Designing a nanobody against a FeoA-like domain

The target is the ferrous iron transporter FeoA-like domain-containing protein from Chloroflexota.

Target sequence: MKQESTSPSNTLPLSLTPQGETVLIEQIRGGKKMRQRLMDLGLNQGARIRIIKNEMPGPLIIAVKKDGRLALGRGMSQKIMVTLVREDNPSGEK

Starting nanobody, numbered sequentially along the chain: DVQLQASGGGSVQAGGSLRLSCVASQNIFDMATVGWYRQVPGSQRERVALIYQTLITYAGSVEGRFTISRDNAKNSIYLQMNNLKPEDSAVYYCRAFRGRTYWGQGTQVTVSS

Modelled complex:
């Protein structure tokens, strides 16, 4: 039982985030070069992304910003830590 | 091949409680992202609760009333639903994700006012 797990351990790897979920990027586990490359693609800390397709085999497909879709390799997606967006609007994803 | 079997739905009056169960045919839950989702006719499935390792998260509309739990020895996850409201009426589904998505069949929850 963990009394302090409510906030700092709220993350999971993007690679393990189920299809259809919306998440915020909390941390990128990688060197400065990798973080910069991901930021250039719009995958910076605080970015909101949605999982379009996450089924093996194959790349992870995500939606970034308005209509941008990206294919990410599994190695890179394992290094992106995210939090699940809480539903403040409970409707089924209008 | 993994199969999920959800059960425990039923009819209950507002303020009541139900406990949903989801049993996997194999020991998958301790290494998967697992959760409960619900769907009303005409809407998409929405996440109710999710477990990844020690991370547990709830939809805002059920937080404080619902509790998800996992028993890896029984290959099962549960959803304890307390203080039920008519808006909780839906078909509830369990899901496990580990490289592939596995859905249980739905179990109907109906809450009368």
């Amino acid at each position: 039982m963990k009394q302090e797990s409510t906030s700092p351990s709220n993350t999971l790897p993007l690679s393990l985030t189920p299809q259809g979920e919306t998440v915020l990027i909390e941390q990128i586990r990688g060197g400065k070069k990798m973080r910069q490359r991901l930021m250039d693609l719009g995958l910076n800390q605080g970015a909101r992304i949605r999982i379009i397709k996450n089924e093996m085999p194959g790349p992870l497909i995500i939606a970034v910003k308005k209509d941008g879709r990206l294919a990410l390799g599994r190695g890179m997606s394992q290094k992106i830590m995210v939090t699940l967006v809480r539903e403040d609007n409970p409707s089924g994803e209008k | 091949d993994v199969q999920l079997q959800a059960s425990g739905g039923g009819s209950v009056q507002a303020g009541g409680s139900l406990r949903l169960s989801c049993v996997a045919s194999q020991n998958i839950f301790d290494m998967a992202t697992v959760g409960w989702y619900r769907q009303v006719p005409g809407s998409q499935r929405e996440r109710v609760a999710l477990i990844y390792q020690t991370l547990i998260t709830y939809a805002g509309s059920v937080e404080g009333r619902f509790t998800i739990s996992r028993d890896n020895a029984k290959n099962s996850i549960y959803l304890q639903m307390n203080n039920l409201k008519p808006e909780d009426s839906a078909v509830y589904y369990c899901r496990a994700f580990r490289g592939r998505t596995y859905w249980g069949q739905g179990t109907q929850v109906t809450v009368s006012s």

All structures and binding outcomes here are computed predictions, not measurements.

Problem: The starting nanobody is the first template, the best design so far, on which a step builds. Its Thr33 in CDR1 hydrogen-bonds to the backbone of target Leu16 and rests against Pro18, while its Tyr52 in CDR2 covers target Leu12, Pro13 and Leu16. What does p.Thr33Ile + p.Tyr52Phe do?

Solution: The variant is a poorer predicted binder and is set aside. It cannot be placed reliably on the target, so its contacts are unknown. Isoleucine lacks threonine's hydrogen-bonding hydroxyl, a plausible cause, but the substitutions are not separated here.

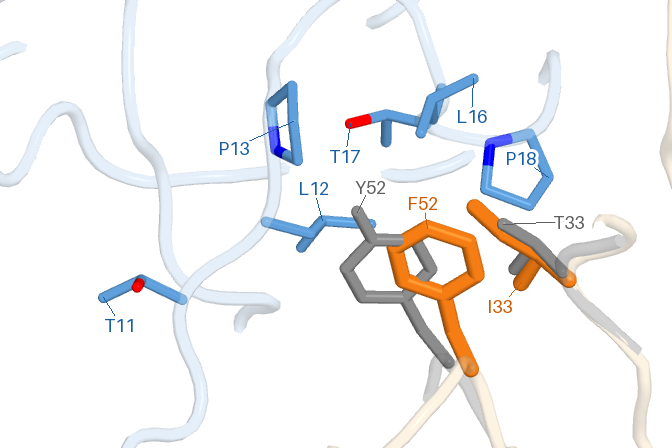
Substitutions p.Thr33Ile + p.Tyr52Phe near target Leu12, Pro13, Leu16 and Pro18, with old side chains gray, new ones orange and target residues blue. Only one of the repeated predictions is pictured each time, with dashes for its possible hydrogen bonds; a bond that most other predictions lack is treated as absent in the text.

Problem: Binder Leu55 in CDR2 touches only target Asn10. How does p.Leu55Tyr fare?

Solution: It gives a better predicted binder, which becomes the template. Tyr55 lies across target Asn10, Thr11, Leu12, Thr83 and Leu84 and hydrogen-bonds to the Leu84 backbone. The ring appears to bridge a loop and a strand, with its hydroxyl as an anchor.

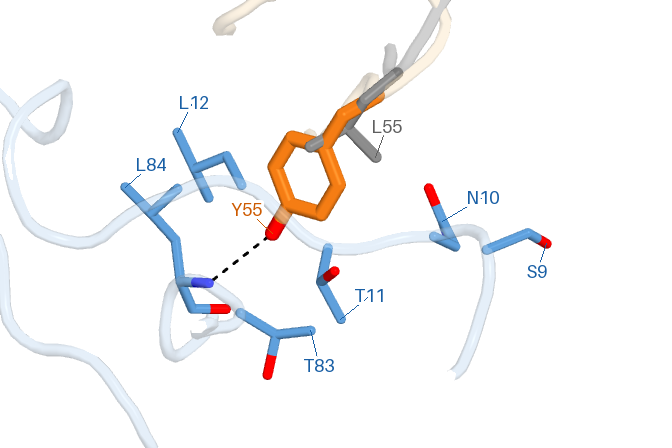
Substitution p.Leu55Tyr among target Asn10, Thr11, Leu12, Thr83 and Leu84.

Problem: In the binder's CDR3, Phe97 contacts target Leu16, Pro18 and Asn54, Gly99 pairs backbone to backbone with target Met56, and Thr101 has no lasting partner in this template. What follows from p.Phe97His + p.Gly99Gln + p.Thr101Ser?

Solution: The result is a better predicted binder, and all three substitutions are kept. His97 retains the ring contacts and adds a hydrogen bond to target Asn54. Gln99 keeps the backbone bond and also leans on target Met56, Ser101 grazes target Pro18, and binder Arg100 now meets target Glu55. Polar side chains may suit this partly polar loop, though no substitution can be credited alone.

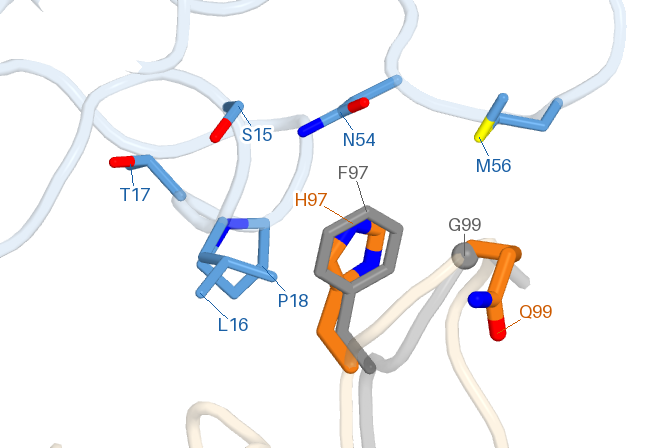
Substitutions p.Phe97His + p.Gly99Gln beside target Leu16, Pro18, Asn54 and Met56.

Problem: Binder Tyr52 still covers target Leu12, Pro13 and Leu16. What happens with p.Tyr52Phe alone?

Solution: Predicted binding is about the same, and the template keeps tyrosine. Phenylalanine covers the same nonpolar patch, so the hydroxyl seems dispensable. This points to p.Thr33Ile as the trouble in the first step, although the template has since changed.

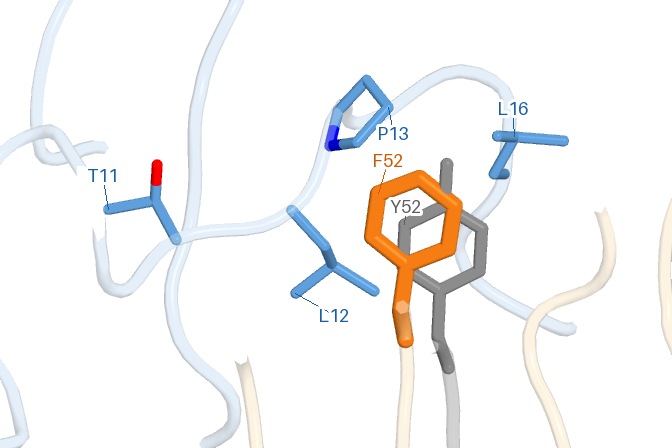
Substitution p.Tyr52Phe against target Leu12, Pro13 and Leu16.

Problem: Binder Tyr55 spans target Asn10 to Leu12, Thr83 and Leu84, bonding to the Leu84 backbone and, through its own backbone, to Asn10. What is the effect of p.Tyr55Phe?

Solution: This is a poorer predicted binder, so Tyr55 stays. Phenylalanine reaches the same residues without the hydrogen bonds, and binder Thr57 loses contact with target Leu84. Here the hydroxyl seems to matter, perhaps by holding CDR2 against the strand.

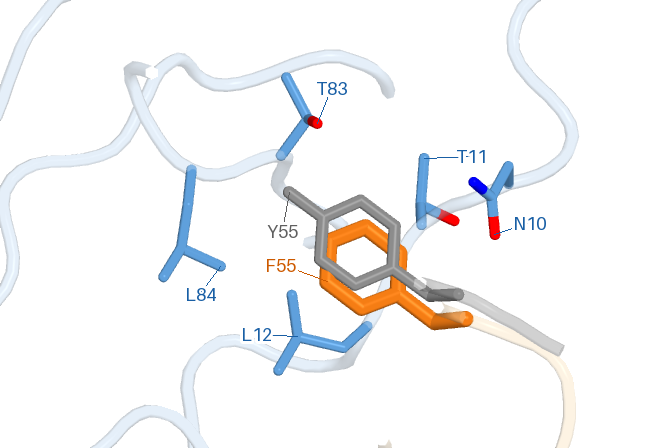
Substitution p.Tyr55Phe with target Asn10, Leu12, Thr83 and Leu84.

Problem: Binder Arg95 in CDR3 rests on target Pro18 and hydrogen-bonds to the Gln19 backbone, while binder Tyr52 covers target Leu12, Pro13 and Leu16. How does p.Tyr52Val + p.Arg95Leu compare with the template?

Solution: A far poorer predicted binder results and is dropped. No dependable bound arrangement emerges. Valine probably covers less of the nonpolar patch, and leucine's side chain cannot hydrogen-bond, so either or both could be responsible.

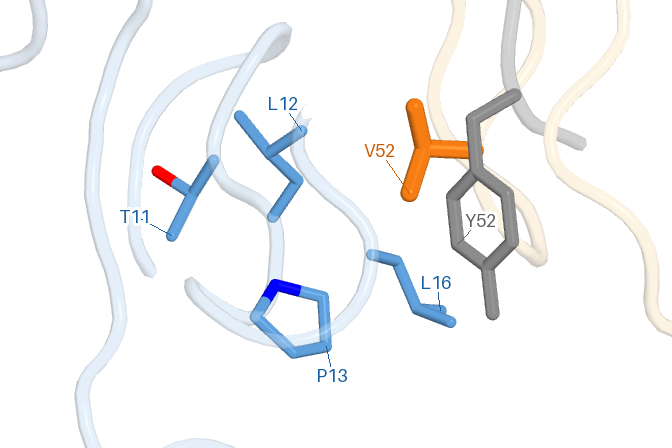
Substitution p.Tyr52Val near target Leu12, Pro13 and Leu16.

Problem: Binder Tyr55 links the target's Asn10 loop to its Leu84 strand. What does p.Tyr55His bring?

Solution: The variant is a far poorer predicted binder, and the template stands. His55 touches only target Asn10, bonding to its backbone, and binder Tyr58 loses its backbone bond to target Arg86. Histidine is probably too short to bridge the gap, which would explain why it costs more than phenylalanine.

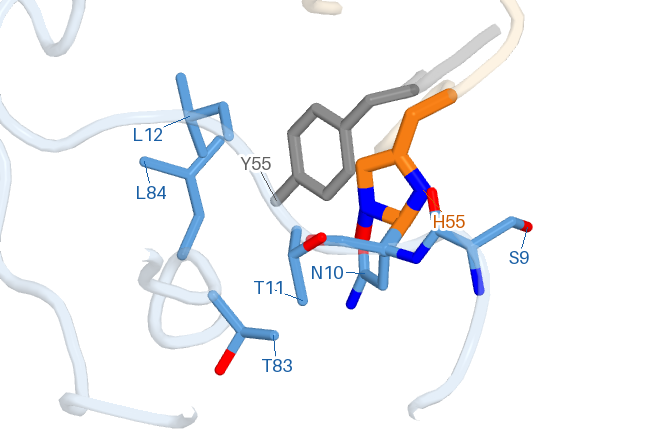
Substitution p.Tyr55His with target Asn10, Leu12, Thr83 and Leu84.

Problem: Binder Ile56 in CDR2 only brushes target Asn10, and binder Arg98 in CDR3 only brushes target Ser15 and Leu16. What comes of p.Ile56Leu + p.Arg98Tyr?

Solution: The pair makes a comparable predicted binder and is not kept. Leu56 has no persistent contact, while Tyr98 settles against target Leu16. Both positions may be peripheral, or their effects may cancel.

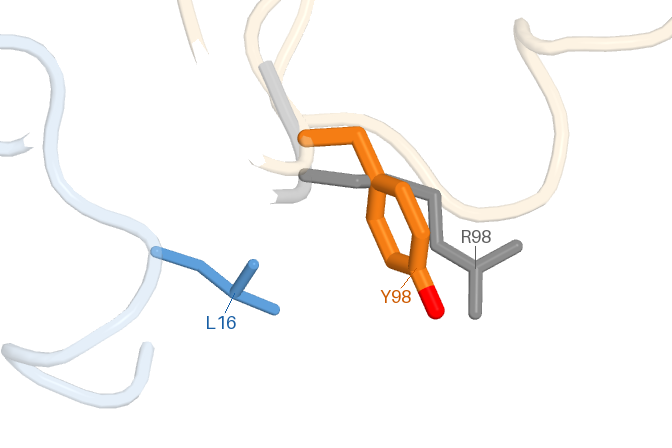
Substitution p.Arg98Tyr beside target Leu16.

Problem: Binder Arg100 in CDR3 lies against target Glu55 and forms a salt bridge with it. How does p.Arg100Gly turn out?

Solution: Glycine makes a poorer predicted binder, so arginine remains. Gly100 only skims target Asn54 and Glu55. Losing the side-chain contact and charge pairing is the likely cost, and glycine may also loosen the loop.

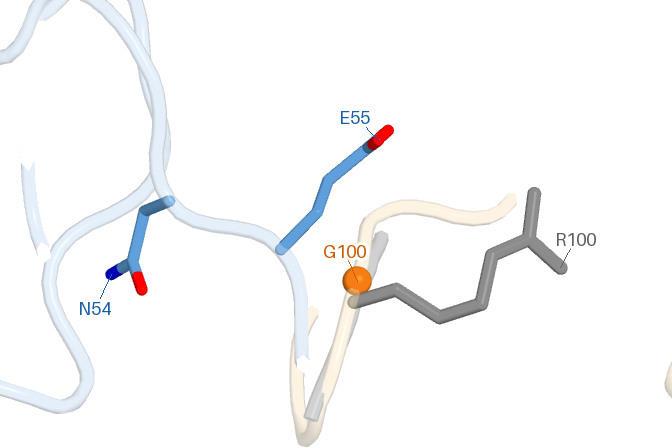
Substitution p.Arg100Gly near target Asn54 and Glu55.

Problem: Binder Arg98 lightly touches target Ser15 and Leu16. What does p.Arg98Gln do?

Solution: Predicted binding hardly moves, and the template is unchanged. Gln98 just reaches target Leu16, and the result suggests that a positive charge is not needed here.

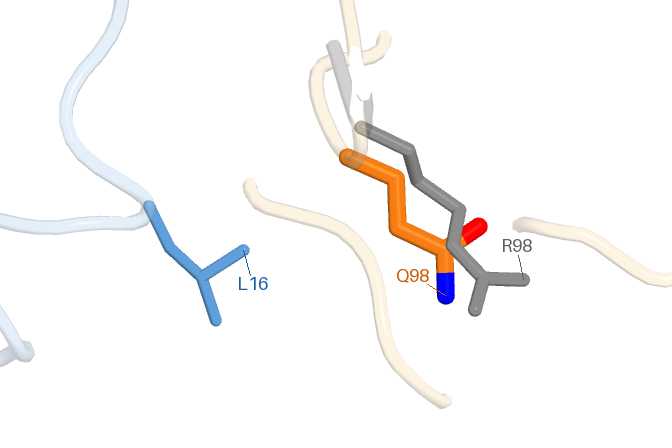
Substitution p.Arg98Gln beside target Leu16.

Problem: Binder Ala59 in CDR2 has no stable contact, and binder Arg98 still grazes target Ser15 and Leu16. What about p.Ala59Val + p.Arg98Ile?

Solution: Together they give a better predicted binder, the new template. Val59 meets target Asp88, and binder Gly60 in the framework gains a backbone-to-backbone hydrogen bond with target Arg86. Ile98 scarcely reaches target Leu16. The contacts suggest that valine contributes more, but it is never tested alone.

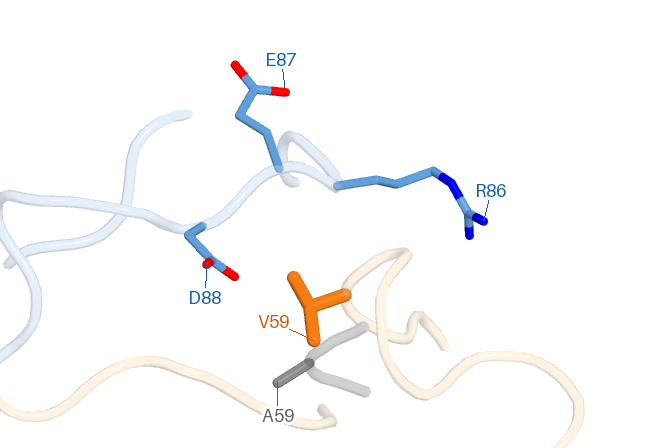
Substitution p.Ala59Val alongside target Arg86, Glu87 and Asp88.

Problem: Binder Phe29 in CDR1 makes no sustained contact with the target. What is the effect of p.Phe29Ser?

Solution: The variant is a similar predicted binder and is not carried forward. Ser29 also lacks a partner, so the position seems to lie outside the interface. Binder Gln44 in the framework gains a hydrogen bond to the backbone of target Lys94, without evident benefit.

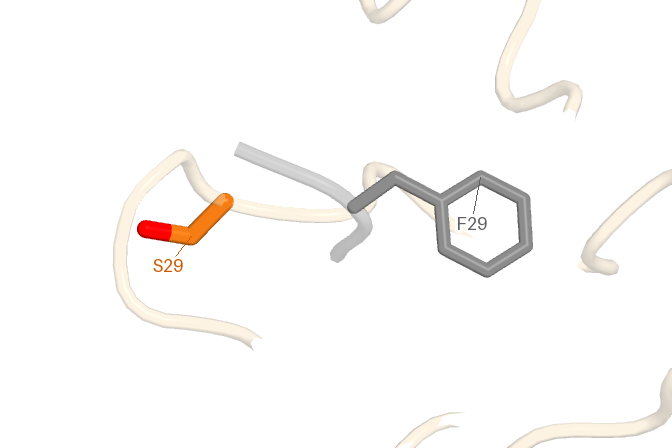
Substitution p.Phe29Ser, with the old binder laid onto the new pose and no target residue close enough to draw.

Problem: Binder Tyr58 in CDR2 bonds through its backbone to target Arg86, binder Arg95 engages target Pro18 and the Gln19 backbone, and binder Arg100 touches target Glu55. How does p.Tyr58Trp + p.Arg95Tyr + p.Arg100Ile fare?

Solution: It is a far poorer predicted binder and is discarded. Trp58 only grazes target Arg86, Tyr95 keeps target Pro18 but not the Gln19 bond, and binder His97 comes off Pro18. Ile100 contacts target Glu55 and Met56, and binder Ser101 gains hydrogen bonds to Glu55. The losses apparently outweigh these gains, though the blame cannot be divided.

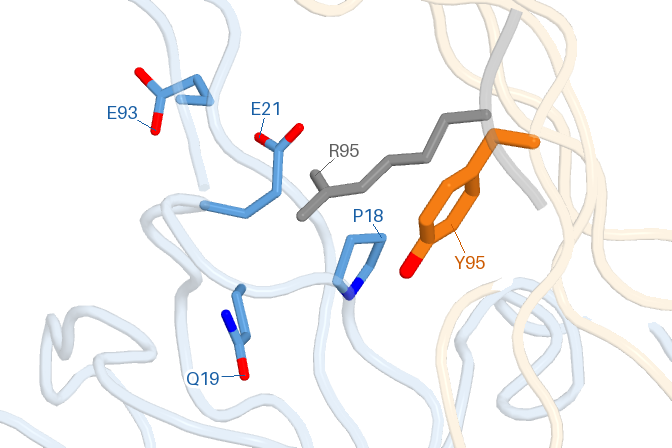
Substitution p.Arg95Tyr near target Pro18, Gln19 and Glu21.

Problem: Binder Thr54 in CDR2 makes glancing contact with target Asn10. What follows from p.Thr54Pro?

Solution: Proline yields a far poorer predicted binder, so threonine stays. Pro54 has no regular partner, and binder His97 leaves target Leu16 while gaining a bond to the Asn54 backbone. These contacts hardly explain so large a drop. Proline restricts the backbone and may distort the turn that positions binder Tyr55.

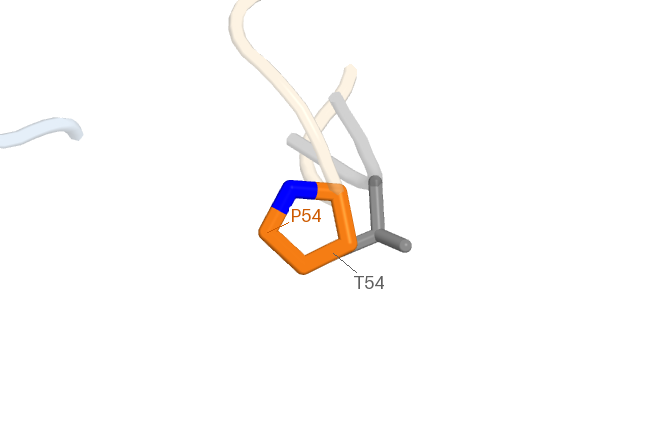
Substitution p.Thr54Pro, with the old binder overlaid on the new pose and no target residue within drawing distance.

Problem: The backbone of binder Tyr58 hydrogen-bonds to target Arg86. What happens with p.Tyr58Phe?

Solution: The variant is about as good a predicted binder as the template, which is retained. Phe58 only brushes target Arg86, so neither the bond nor the hydroxyl seems essential. Losing that bond is thus unlikely by itself to explain the result for the variant carrying Trp58.

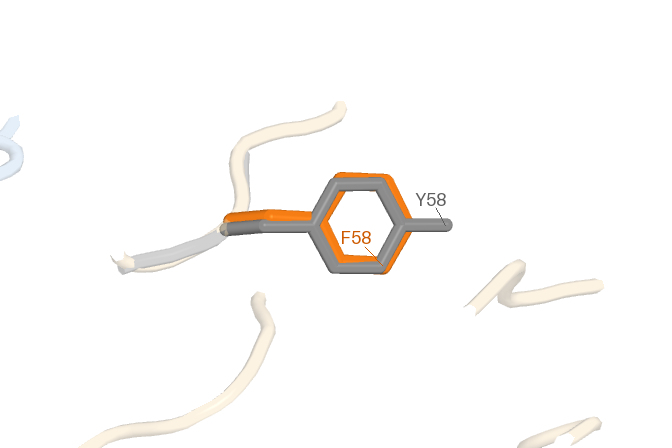
Substitution p.Tyr58Phe, with no target residue near enough to show.

Problem: Binder Ser101 in CDR3 just reaches target Pro18. What does p.Ser101Arg bring?

Solution: This step produces a far poorer predicted binder, and serine is kept. Arg101 finds no lasting partner, binder Arg95 loses its bond to the target Gln19 backbone, and binder His97 loses target Pro18. A bulky positive side chain may crowd or repel its neighbors and unsettle CDR3.

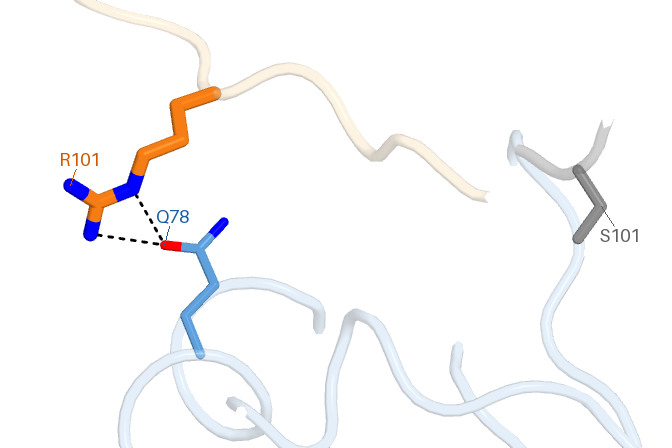
Substitution p.Ser101Arg near target Gln78, with the old binder laid onto the new pose.

Problem: Binder Thr33 bonds to the backbone of target Leu16 and rests on Pro18, which binder Ser101 also grazes. How does p.Thr33Asp + p.Ser101Arg turn out?

Solution: The variant is a far poorer predicted binder and is not adopted. Its placement is too uncertain to read contacts. Aspartate may fit badly beside nonpolar residues, but p.Ser101Arg alone already causes a large drop, so aspartate's share is unknown.

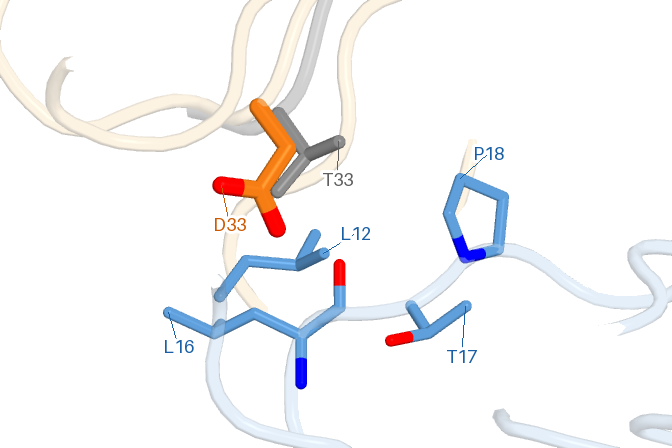
Substitution p.Thr33Asp near target Leu16, Thr17 and Pro18, with the variant laid onto the earlier design's pose.

Problem: In the binder's CDR2, Thr57 contacts target Leu84 and Val59 contacts target Asp88, while binder Arg95 holds target Pro18 and the Gln19 backbone. What comes of p.Thr57Gly + p.Val59His + p.Arg95Asn?

Solution: A far poorer predicted binder emerges, leaving the template in place. Gly57 and Asn95 only skim target Leu84 and Pro18, respectively, and the Gln19 bond is gone. His59 shifts to target Glu87, and binder Arg100 leaves target Glu55. New bonds from the backbones of binder Thr54 and Tyr55 to target Asn10 do not compensate. The shortened side chains probably cannot reach their partners well, though no substitution is isolated.

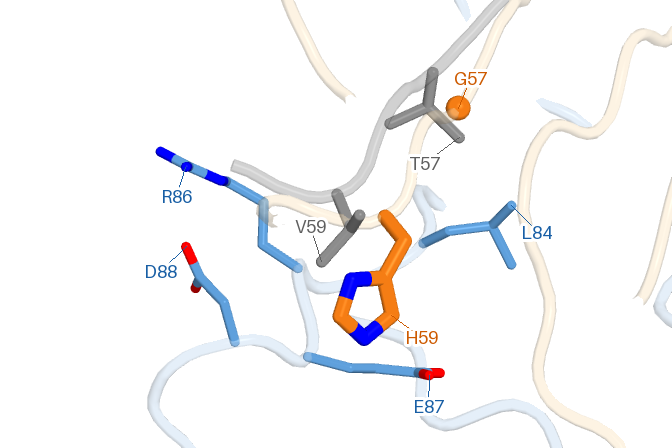
Substitutions p.Thr57Gly + p.Val59His along target Leu84, Arg86, Glu87 and Asp88.

The best design overall carries p.Leu55Tyr + p.Ala59Val + p.Phe97His + p.Arg98Ile + p.Gly99Gln + p.Thr101Ser. It is a far better predicted binder than the starting nanobody, and its interface is modelled with confidence.

Its sequence: DVQLQASGGGSVQAGGSLRLSCVASQNIFDMATVGWYRQVPGSQRERVALIYQTYITYVGSVEGRFTISRDNAKNSIYLQMNNLKPEDSAVYYCRAHIQRSYWGQGTQVTVSS

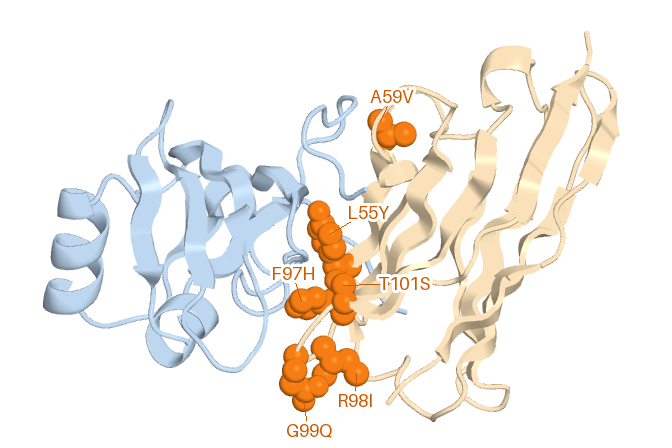
The whole final complex, with the target pale blue, the binder pale orange and side chains that differ from the start as orange spheres.

The predictions favor, most clearly, tyrosine at binder position 55, with a ring to span the target's Asn10 loop and Leu84 strand and a hydroxyl to bond to that strand. Over the nonpolar patch of target Leu12, Pro13, Leu16 and Pro18, they accept tyrosine or phenylalanine at binder position 52. They also appear to favor side chains that combine close contact with a hydrogen bond: the binder's small Thr33, long Arg95 and aromatic His97, each tested only in combination.

Around this center, the favored design sets binder Gln99 and Arg100 against target Met56 and Glu55, and binder Thr57 and Val59 against target Leu84 and Asp88. In its framework, Tyr37 and Arg47 pair with target Glu21 and Glu63 with target Arg86, though these positions are never varied.

Binder positions 29 and 98 tolerate the replacements tried, and 58 accepts phenylalanine. The predictions argue against phenylalanine or histidine at 55 and glycine at 100. They also argue against proline at 54 and arginine at 101, where small polar residues hardly touch the target but may keep the binding loops in shape.